The binder, an antibody Fv, covered a surface of Pectinatus ComK made of several strands, a loop carrying cysteine and tyrosine, and the edge of the N-terminal segment. All structures and binding effects described here were computed, and none was measured.

Target sequence: MEIIRDRDIAAILPRYTCYGDRTVIIDAEGHESAYSLKPATLLAKIGSRNCKDLRLLRIWARKYTYQRLWIPLGFSWELVLIPMRVRDSKINGDTTIGYFNFVYINRLEQEDSQVCIIMENGLKFPILWGLTTVRKHLKDAMLLHSMLTHNLDDMLWSRLHRATGLHLTSKK

Starting design: VH: EVQLVESGGGLVKPGGSLKLSCAASGFTFSRSWMSWVRQSPEKRLEWVATIDWDDGKTYYPDSVKGRFTISRDNAKNTLYLQMSSLRSDDTAIYYCTREIIYQDKLDYWGQGTILTVSS VL: DIVVTQSPKFMSTSAGDRVSITCKARQDVGDFFNWYQQKPGQSPKLLIYRASNRHTGVPDRFTGSGSGTDFTLTISSVQSEDVADYFCQQNKGGRRTFGAGTKLELK

The predicted pose of the binder on its target:
Amino acid sequence: MEIIRDRDIAAILPRYTCYGDRTVIIDAEGHESAYSLKPATLLAKIGSRNCKDLRLLRIWARKYTYQRLWIPLGFSWELVLIPMRVRDSKINGDTTIGYFNFVYINRLEQEDSQVCIIMENGLKFPILWGLTTVRKHLKDAMLLHSMLTHNLDDMLWSRLHRATGLHLTSKK
Amino acid sequence: EVQLVESGGGLVKPGGSLKLSCAASGFTFSRSWMSWVRQSPEKRLEWVATIDWDDGKTYYPDSVKGRFTISRDNAKNTLYLQMSSLRSDDTAIYYCTREIIYQDKLDYWGQGTILTVSS
Amino acid sequence: DIVVTQSPKFMSTSAGDRVSITCKARQDVGDFFNWYQQKPGQSPKLLIYRASNRHTGVPDRFTGSGSGTDFTLTISSVQSEDVADYFCQQNKGGRRTFGAGTKLELK
Repeated sequence: MEIIRDRDIAAILPRYTCYGDRTVIIDAEGHESAYSLKPATLLAKIGSRNCKDLRLLRIWARKYTYQRLWIPLGFSWELVLIPMRVRDSKINGDTTIGYFNFVYINRLEQEDSQVCIIMENGLKFPILWGLTTVRKHLKDAMLLHSMLTHNLDDMLWSRLHRATGLHLTSKK
Repeated sequence: EVQLVESGGGLVKPGGSLKLSCAASGFTFSRSWMSWVRQSPEKRLEWVATIDWDDGKTYYPDSVKGRFTISRDNAKNTLYLQMSSLRSDDTAIYYCTREIIYQDKLDYWGQGTILTVSS
Repeated sequence: DIVVTQSPKFMSTSAGDRVSITCKARQDVGDFFNWYQQKPGQSPKLLIYRASNRHTGVPDRFTGSGSGTDFTLTISSVQSEDVADYFCQQNKGGRRTFGAGTKLELK
């Protein structure tokens, strides 16, 4: 069973459903794909298809983030997954963490102390952390996305230079 | 727009077989859970089959288990219900429905196709 | 499978009235409970999911309430376009069962 493309992933969420605990991927258009696999297994599969090990991704991310826990997973400039607490567990050991693609987050809202993430597609997701905590994790994701975007630009400039014979330096 | 269009209903003798089809469009059919629900002439609604896209698991009530098989063809965006050993109490309108797992709802229903099981 | 008993079977009311339809499940179904509307000649349409959430496009006059075994659909001010059959449905464990239906008519 294939997981949807990186650029199409808006969120990866655990959900207690009438069929049991499921992992739901929400795409950029708000359509769902419900999986029997746990979130960690899906993340590992996404890592594998990007030729990336999750442990190494977290080590890399810690170089650029302020938080030491719940660090964003930067798979590519199209997919920076931010862990957020989205539910209470019913059974010890059930994951409480969902993942939101920074690229598709529109804004935060707060009503009666309930923080929600509003996605670009208009979908609204309640978060079980306070506003200050959610903002800190968003700042980490923003920084990580900026680093991934900068690395892509460097790669594209290097490729352009080799293809055209122009030498461009990034000194400054 | 989501669209679900059922076809393949008709008149069948008791003990006979028939295969229903449901053409889907306007959503990613290949990653959606799909169900069949029937409505008797007395307007009673009864769920008859569900298919999971992920692991291919199928679910049936006891009333049809062993006689009905739900299947799908993702290349054609089509859901099927193969029915065998048909009885007069299988006479109904058969609706194709889409299920939204995150919200536990059947959010779109087709127009239905009529199966009549009669001598 | 979980039996759901729906009442009343028929309801005749005046436009603007407040009406309620009840369903009782034999077992606790949590909030895995939905309501459907079926107008004459049409297929069923979802009104309420997970006990109390209105589906997109459903007017505010439709309200679902309850949890566990007792569920209620309330129409706060009945309109002429609300003439329909109404069905409740539990889906605990993915094994769906429906109430027998309520026919709503205007006087």

Numbering is sequential along each chain; binder residues are marked VH or VL, and unmarked residues belong to the target. Initially, VH CDR-H3 reached from the Thr17–Tyr19 loop to strand residues including Arg15, Val24 and Glu32. CDR-H1 and CDR-H2 lay along Ser33–Ser36 and around Tyr19, while VL met Thr17–Tyr19.

## VH D104L

VH Asp104, in CDR-H3, packed against Thr17 and Cys18 and hydrogen-bonded to the Cys18 backbone. D104L was predicted to be strongly detrimental to binding and was discarded. No reliable complex emerged, perhaps because leucine's side chain cannot hydrogen-bond.

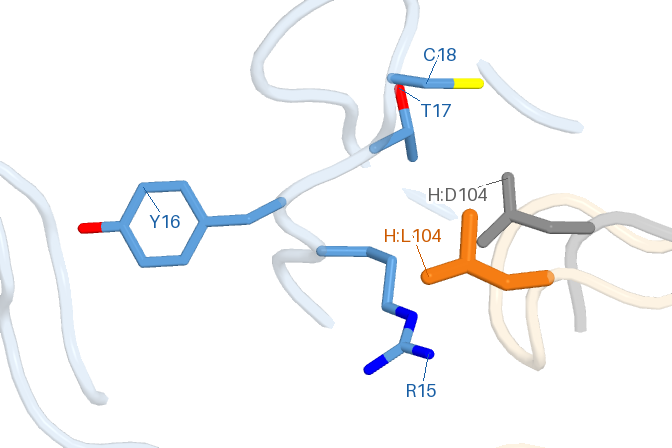
VH D104L near Thr17 and Cys18, with the old side chain gray, the new one orange and target residues blue. Dashes in these pictures mark polar contacts in a single prediction; the text goes by what most predictions agree on, which may be fewer bonds.

## VH K57E

VH Lys57, in CDR-H2, had no persistent target contact. The K57E variant, built from the starting design, was predicted to be much the stronger binder and became the best design so far. VH Glu57 also lacked steady contacts; elsewhere, VH Thr28 gained a hydrogen bond to His31 and VH Asp54 lost its bonds to Ser36. These changes hardly explain the gain, though a negative charge may suit nearby Arg22.

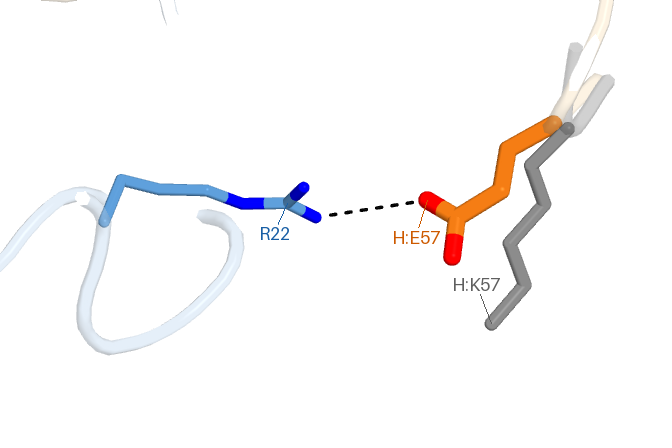
VH K57E with target Arg22.

## VH D104G

D104G removed the side chain that VH Asp104 set against Thr17 and Cys18. Predicted affinity was sharply reduced, and the variant was dropped. Again no dependable pose was found. Since both a hydrophobic side chain and none at all fared poorly, aspartate's polar group probably mattered.

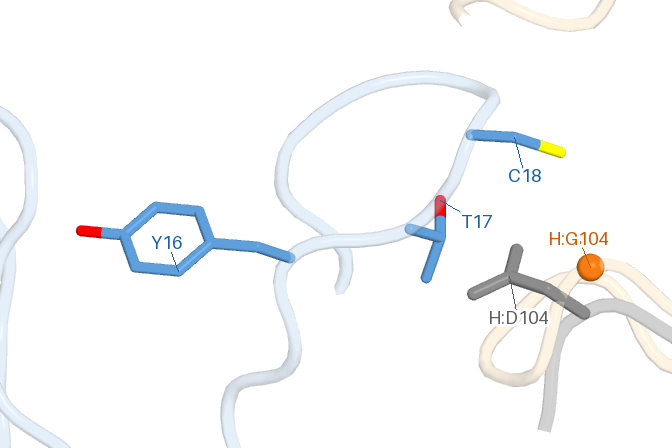
VH D104G, superimposed on the earlier design's pose, with Tyr16, Thr17 and Cys18.

## VH R31F

VH Arg31, in CDR-H1, lay against Ile4 and hydrogen-bonded to Ser33. For modelled binding, R31F was detrimental, and it was not kept. The ring packed against Glu2, Ile4 and Ser33, but this apparently could not replace the hydrogen bond or a positive charge near Asp27.

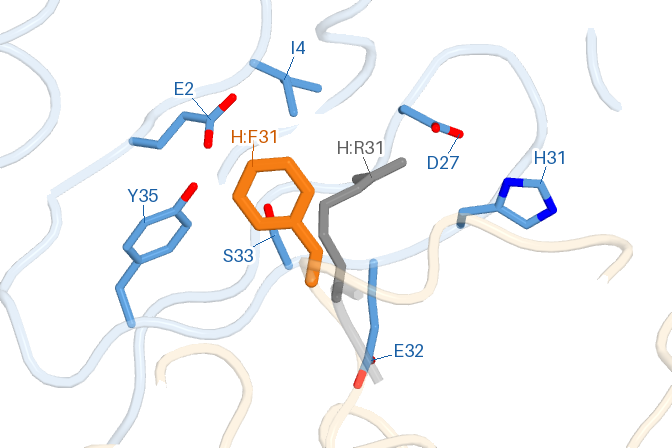
VH R31F with Glu2, Ile4, Asp27 and Ser33.

## VH I100Q/D104N

In CDR-H3, VH Ile100 grazed Glu32, while VH Asp104 held the Cys18 backbone. The I100Q/D104N variant was predicted to bind far more weakly and was set aside. VH Gln100 packed against Glu32, but VH Asn104 lost the hydrogen bond and only brushed Cys18. This fitted a need for the carboxylate, although the two substitutions were not separated.

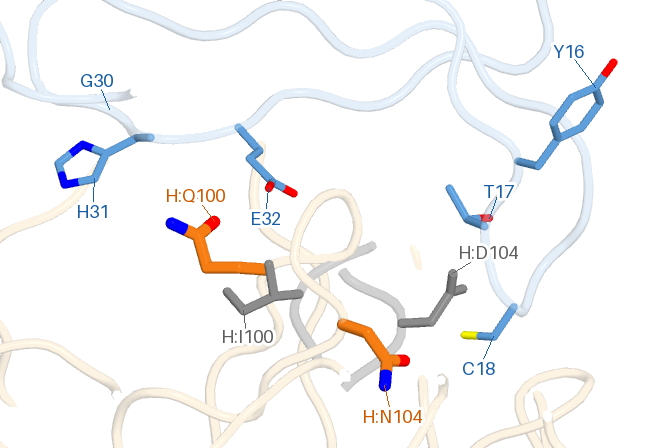
VH I100Q/D104N with Thr17, Cys18 and Glu32.

## VH W53S

VH Trp53, in CDR-H2, rested on Tyr35 and hydrogen-bonded to the Ala34 backbone. Computed affinity after W53S was improved, and the substitution joined K57E in the best design so far. Serine scarcely reached Met1, but VH Asp54 recovered its hydrogen bond to the Ser36 backbone. A smaller residue may have let the loop settle more comfortably.

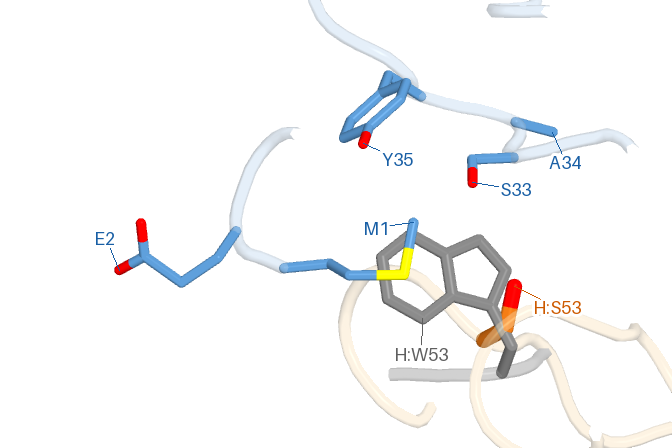
VH W53S with Met1, Ala34 and Tyr35.

## VH R31Y

VH Arg31 now formed a salt bridge with Asp27 alongside its Ile4 and Ser33 contacts. R31Y was predicted to be highly detrimental and was rejected. The complex could not be modelled with confidence. Tyrosine can hydrogen-bond but, like phenylalanine, offers Asp27 no countercharge, which may explain both losses.

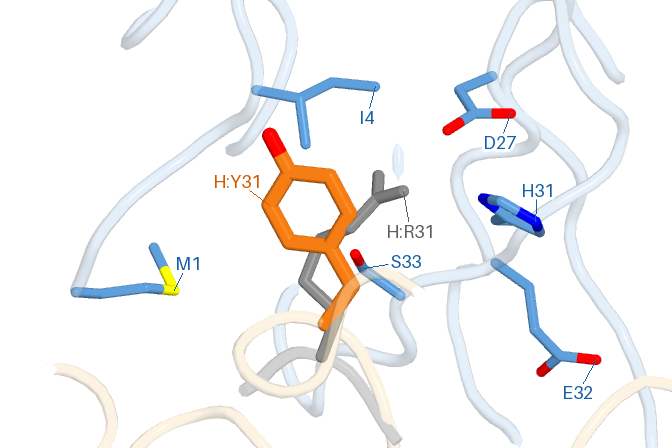
VH R31Y with Ile4, Asp27 and Ser33.

## VH S53W/Y102L

VH Ser53 lay just within reach of Met1. VH Tyr102, in CDR-H3, packed against Leu13, Arg15, Val24 and Phe125 and made backbone hydrogen bonds to Arg15 and Glu32. Built from the best design so far, S53W/Y102L was much the weaker binder in prediction and was not retained. Tryptophan regained its Ala34 and Tyr35 contacts, whereas leucine lost Leu13, Phe125 and the backbone bonds. Either substitution could have contributed.

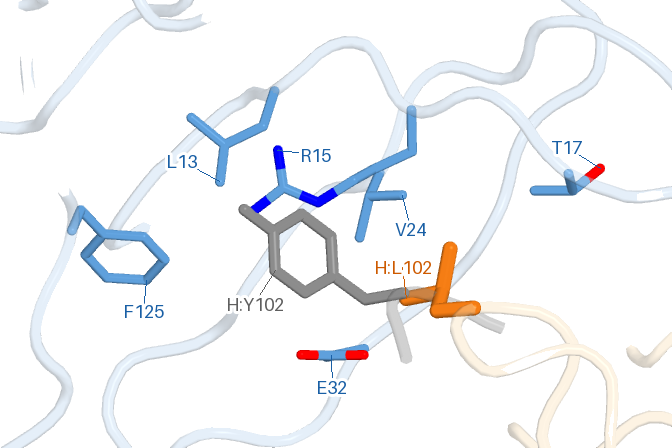
The VH Y102L substitution with Leu13, Arg15, Val24, Glu32 and Phe125.

## VH Y102L

Y102L alone replaced the ring spanning Leu13, Arg15, Val24 and Phe125, leaving VH Ser53 in place. Expected affinity fell steeply, so tyrosine stayed. No credible pose was obtained. This substitution thus sufficed for a large loss, probably because the shorter, branched leucine could not cover so broad a patch.

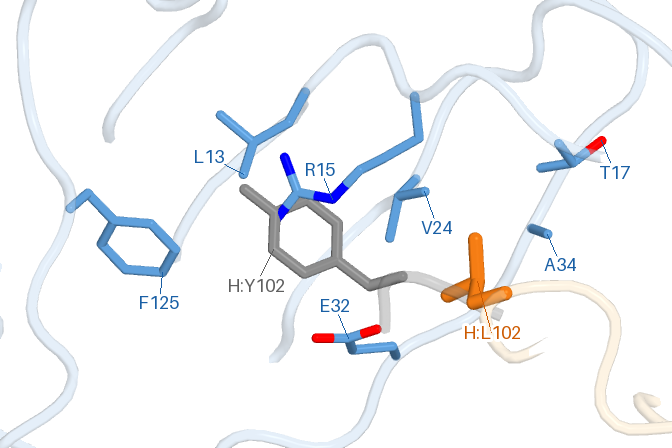
VH Y102L with Leu13, Arg15, Val24 and Phe125.

## VH D54N with VL F32Y

VH Asp54 hydrogen-bonded to Ser36, and VL Phe32, in CDR-L1, packed against Thr17 and Cys18. Together, D54N/F32Y was predicted to be beneficial, and both substitutions were carried forward. VL Tyr32 kept the packing and added a hydrogen bond to the Thr17 backbone. VH Asn54 gave up Ser36 and merely grazed Met1, while VH Glu57 formed a salt bridge with Arg22. The new polar contacts plausibly helped, but neither substitution could be credited alone.

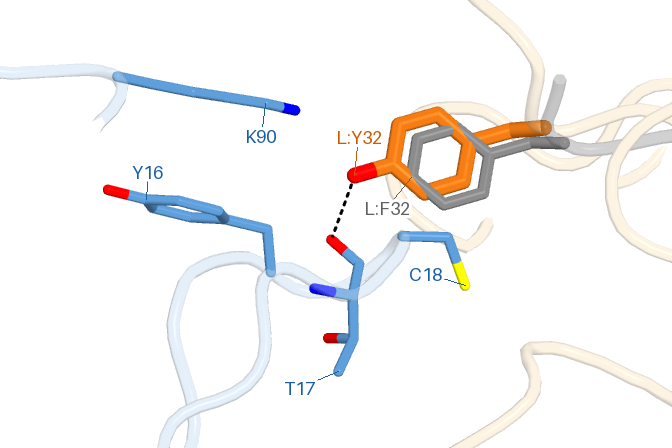
VL F32Y with Tyr16, Thr17, Cys18 and Lys90.

## VH W33V

VH Trp33, in CDR-H1, packed against Tyr19 and Arg22. The W33V variant was modelled as a far weaker binder than the best design so far and was abandoned. Valine made only marginal contact with Tyr19. Arg22 switched its salt bridge from VH Glu57 to VH Asp52, and VL Tyr32 lost its hydrogen bond. The broad indole probably supported both Tyr19 and Arg22.

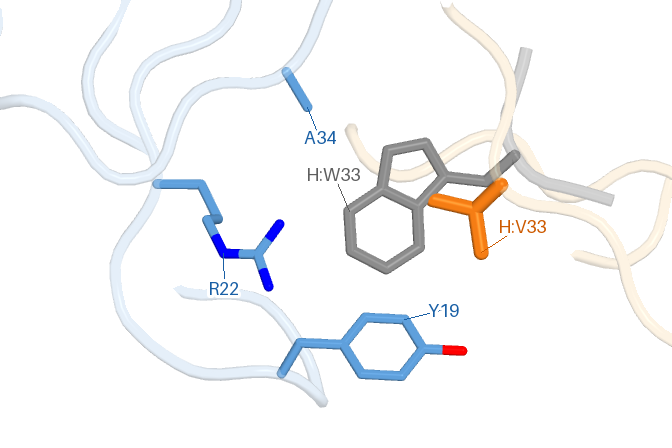
VH W33V with Tyr19, Arg22 and Ala34.

## VH R31K with VL G94D

VH Arg31 engaged Ile4, Asp27 and Ser33, and VL Gly94, in CDR-L3, shared a backbone hydrogen bond with Cys18. Predicted affinity after R31K/G94D was greatly reduced, and neither substitution was kept. Lysine only skimmed Ile4 and Glu32, aspartate lost the Cys18 bond, and the VH contacts with Arg22 weakened. Lysine may lack arginine's reach and hydrogen-bonding geometry, or the VL loop may need glycine's flexibility; the pair could not distinguish these explanations.

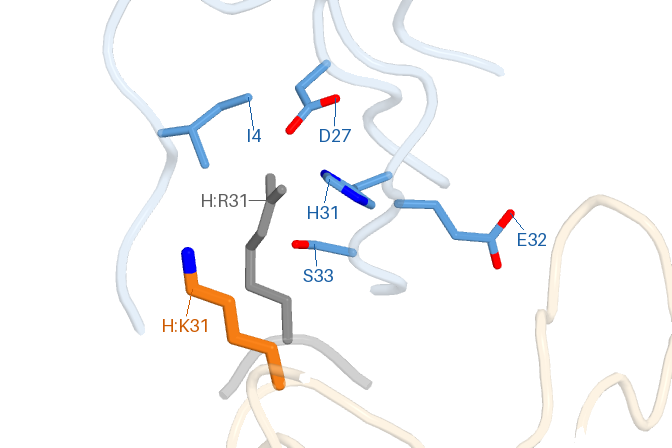
VH R31K with Ile4, Asp27, Glu32 and Ser33.

## VH R31P

R31P exchanged the arginine linking Ile4, Asp27 and Ser33 for a small, rigid ring. The computed effect on binding was severely detrimental, and arginine was retained. Proline touched only Ser33. Like every replacement tried here, it made no salt bridge with Asp27, a likely common cause of the losses.

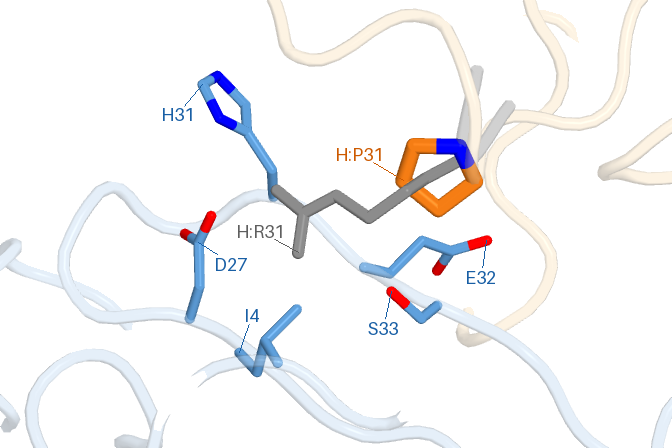
VH R31P with Ile4, Asp27 and Ser33.

## VH I101D/D104L

VH Ile101, in CDR-H3, nestled among Thr17, Tyr19, Glu32 and Ala34, its backbone hydrogen-bonded to Glu32; VH Asp104 bonded to Cys18. The I101D/D104L variant was expected to bind much more weakly and was discarded. It had no well-defined pose. An acid beside Glu32 could be repelled, but D104L alone had already been enough to cause such a result.

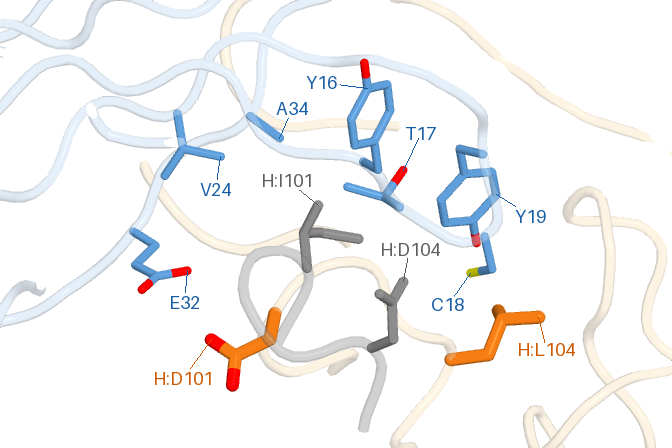
VH I101D/D104L with Thr17, Cys18, Tyr19, Glu32 and Ala34.

## VH T50I with VL Y32T

VH Thr50, in CDR-H2, lightly touched Tyr19, while VL Tyr32 packed against Thr17 and Cys18 and bonded to the Thr17 backbone. Modelled affinity after T50I/Y32T dropped markedly, and the pair was rejected. The binder could not be placed reliably. Loss of the VL ring or crowding of Tyr19 by isoleucine could each have been responsible.

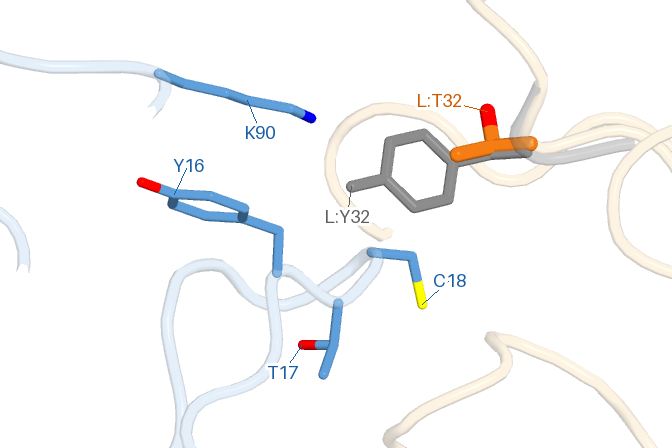
VL Y32T, overlaid on the earlier design's pose, with Tyr16, Thr17, Cys18 and Lys90.

## VH I101T

I101T placed a smaller, polar residue where VH Ile101 had sat among Thr17, Tyr19, Glu32 and Ala34. It was predicted to be very detrimental and was not adopted. Threonine held no lasting contact, and neighbouring VH Tyr102 lost its Leu13 packing and its backbone bond to Arg15. Isoleucine's hydrophobic bulk probably helped seat the whole loop.

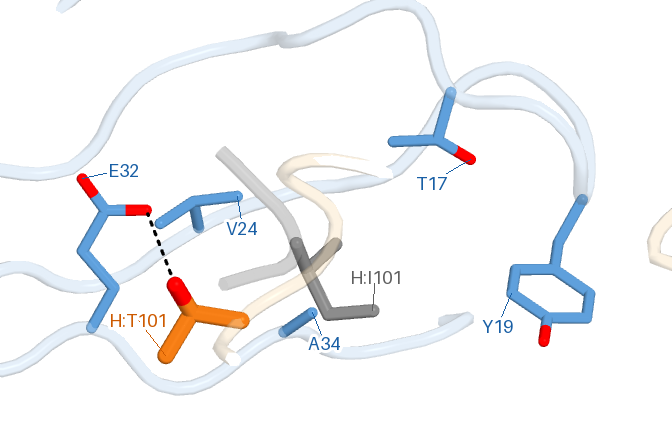
VH I101T with Thr17, Tyr19, Glu32 and Ala34.

## VH W33I

W33I replaced the VH indole lying against Tyr19 and Arg22 with an aliphatic side chain. This variant was predicted to be a much weaker binder and was not kept. Isoleucine packed against Tyr19 only, Arg22 again moved its salt bridge from VH Glu57 to VH Asp52, and VH Arg31 lost its salt bridge to Asp27. As with valine, hydrophobicity apparently could not replace a large, flat ring.

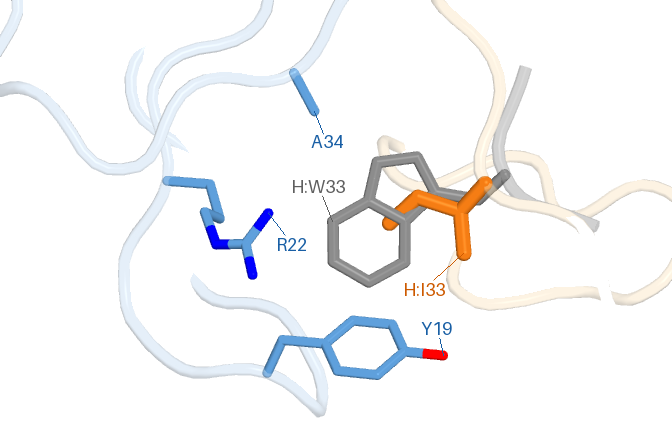
VH W33I with Tyr19, Arg22 and Ala34.

## The resulting design and its interface

The best design overall carried VH W53S/D54N/K57E and VL F32Y. It was predicted to bind far better than the starting design, with a confidently modelled interface.

Final design: VH: EVQLVESGGGLVKPGGSLKLSCAASGFTFSRSWMSWVRQSPEKRLEWVATIDSNDGETYYPDSVKGRFTISRDNAKNTLYLQMSSLRSDDTAIYYCTREIIYQDKLDYWGQGTILTVSS VL: DIVVTQSPKFMSTSAGDRVSITCKARQDVGDYFNWYQQKPGQSPKLLIYRASNRHTGVPDRFTGSGSGTDFTLTISSVQSEDVADYFCQQNKGGRRTFGAGTKLELK

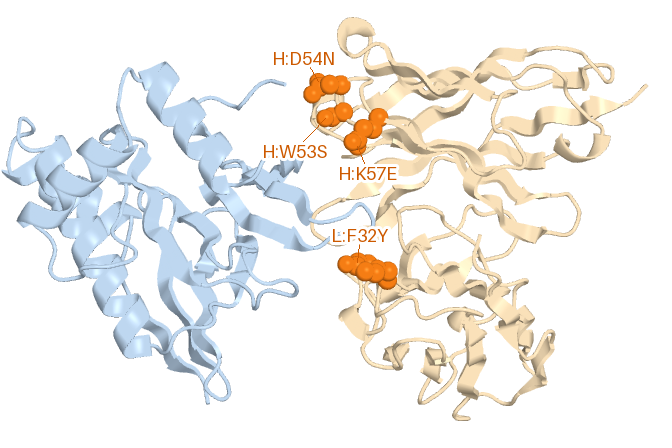
The final complex, with the target pale blue, the binder pale orange and side chains that differ from the start shown as orange spheres.

The predictions favored a CDR-H3 with hydrophobic isoleucine at VH 101 between Tyr19 and Ala34, tyrosine at VH 102 across Leu13, Arg15, Val24 and Phe125, and aspartate at VH 104 against the Cys18 backbone. In CDR-H1, they favored arginine at VH 31 for Asp27 and Ser33, and tryptophan at VH 33 for Tyr19 and Arg22. VH Glu99, VL Gly93 and VL Arg96 also hydrogen-bonded to Cys18 or Tyr19, but were never varied.

The predicted gains came around this core: an acid at VH 57 near Arg22, a small residue at VH 53, and VL Tyr32 against the Thr17 backbone, the last tested only together with VH Asn54. The predictions argued against shrinking the aromatics at VH 33 and 102, making VH 101 smaller and polar, or removing the charges at VH 31 and 104.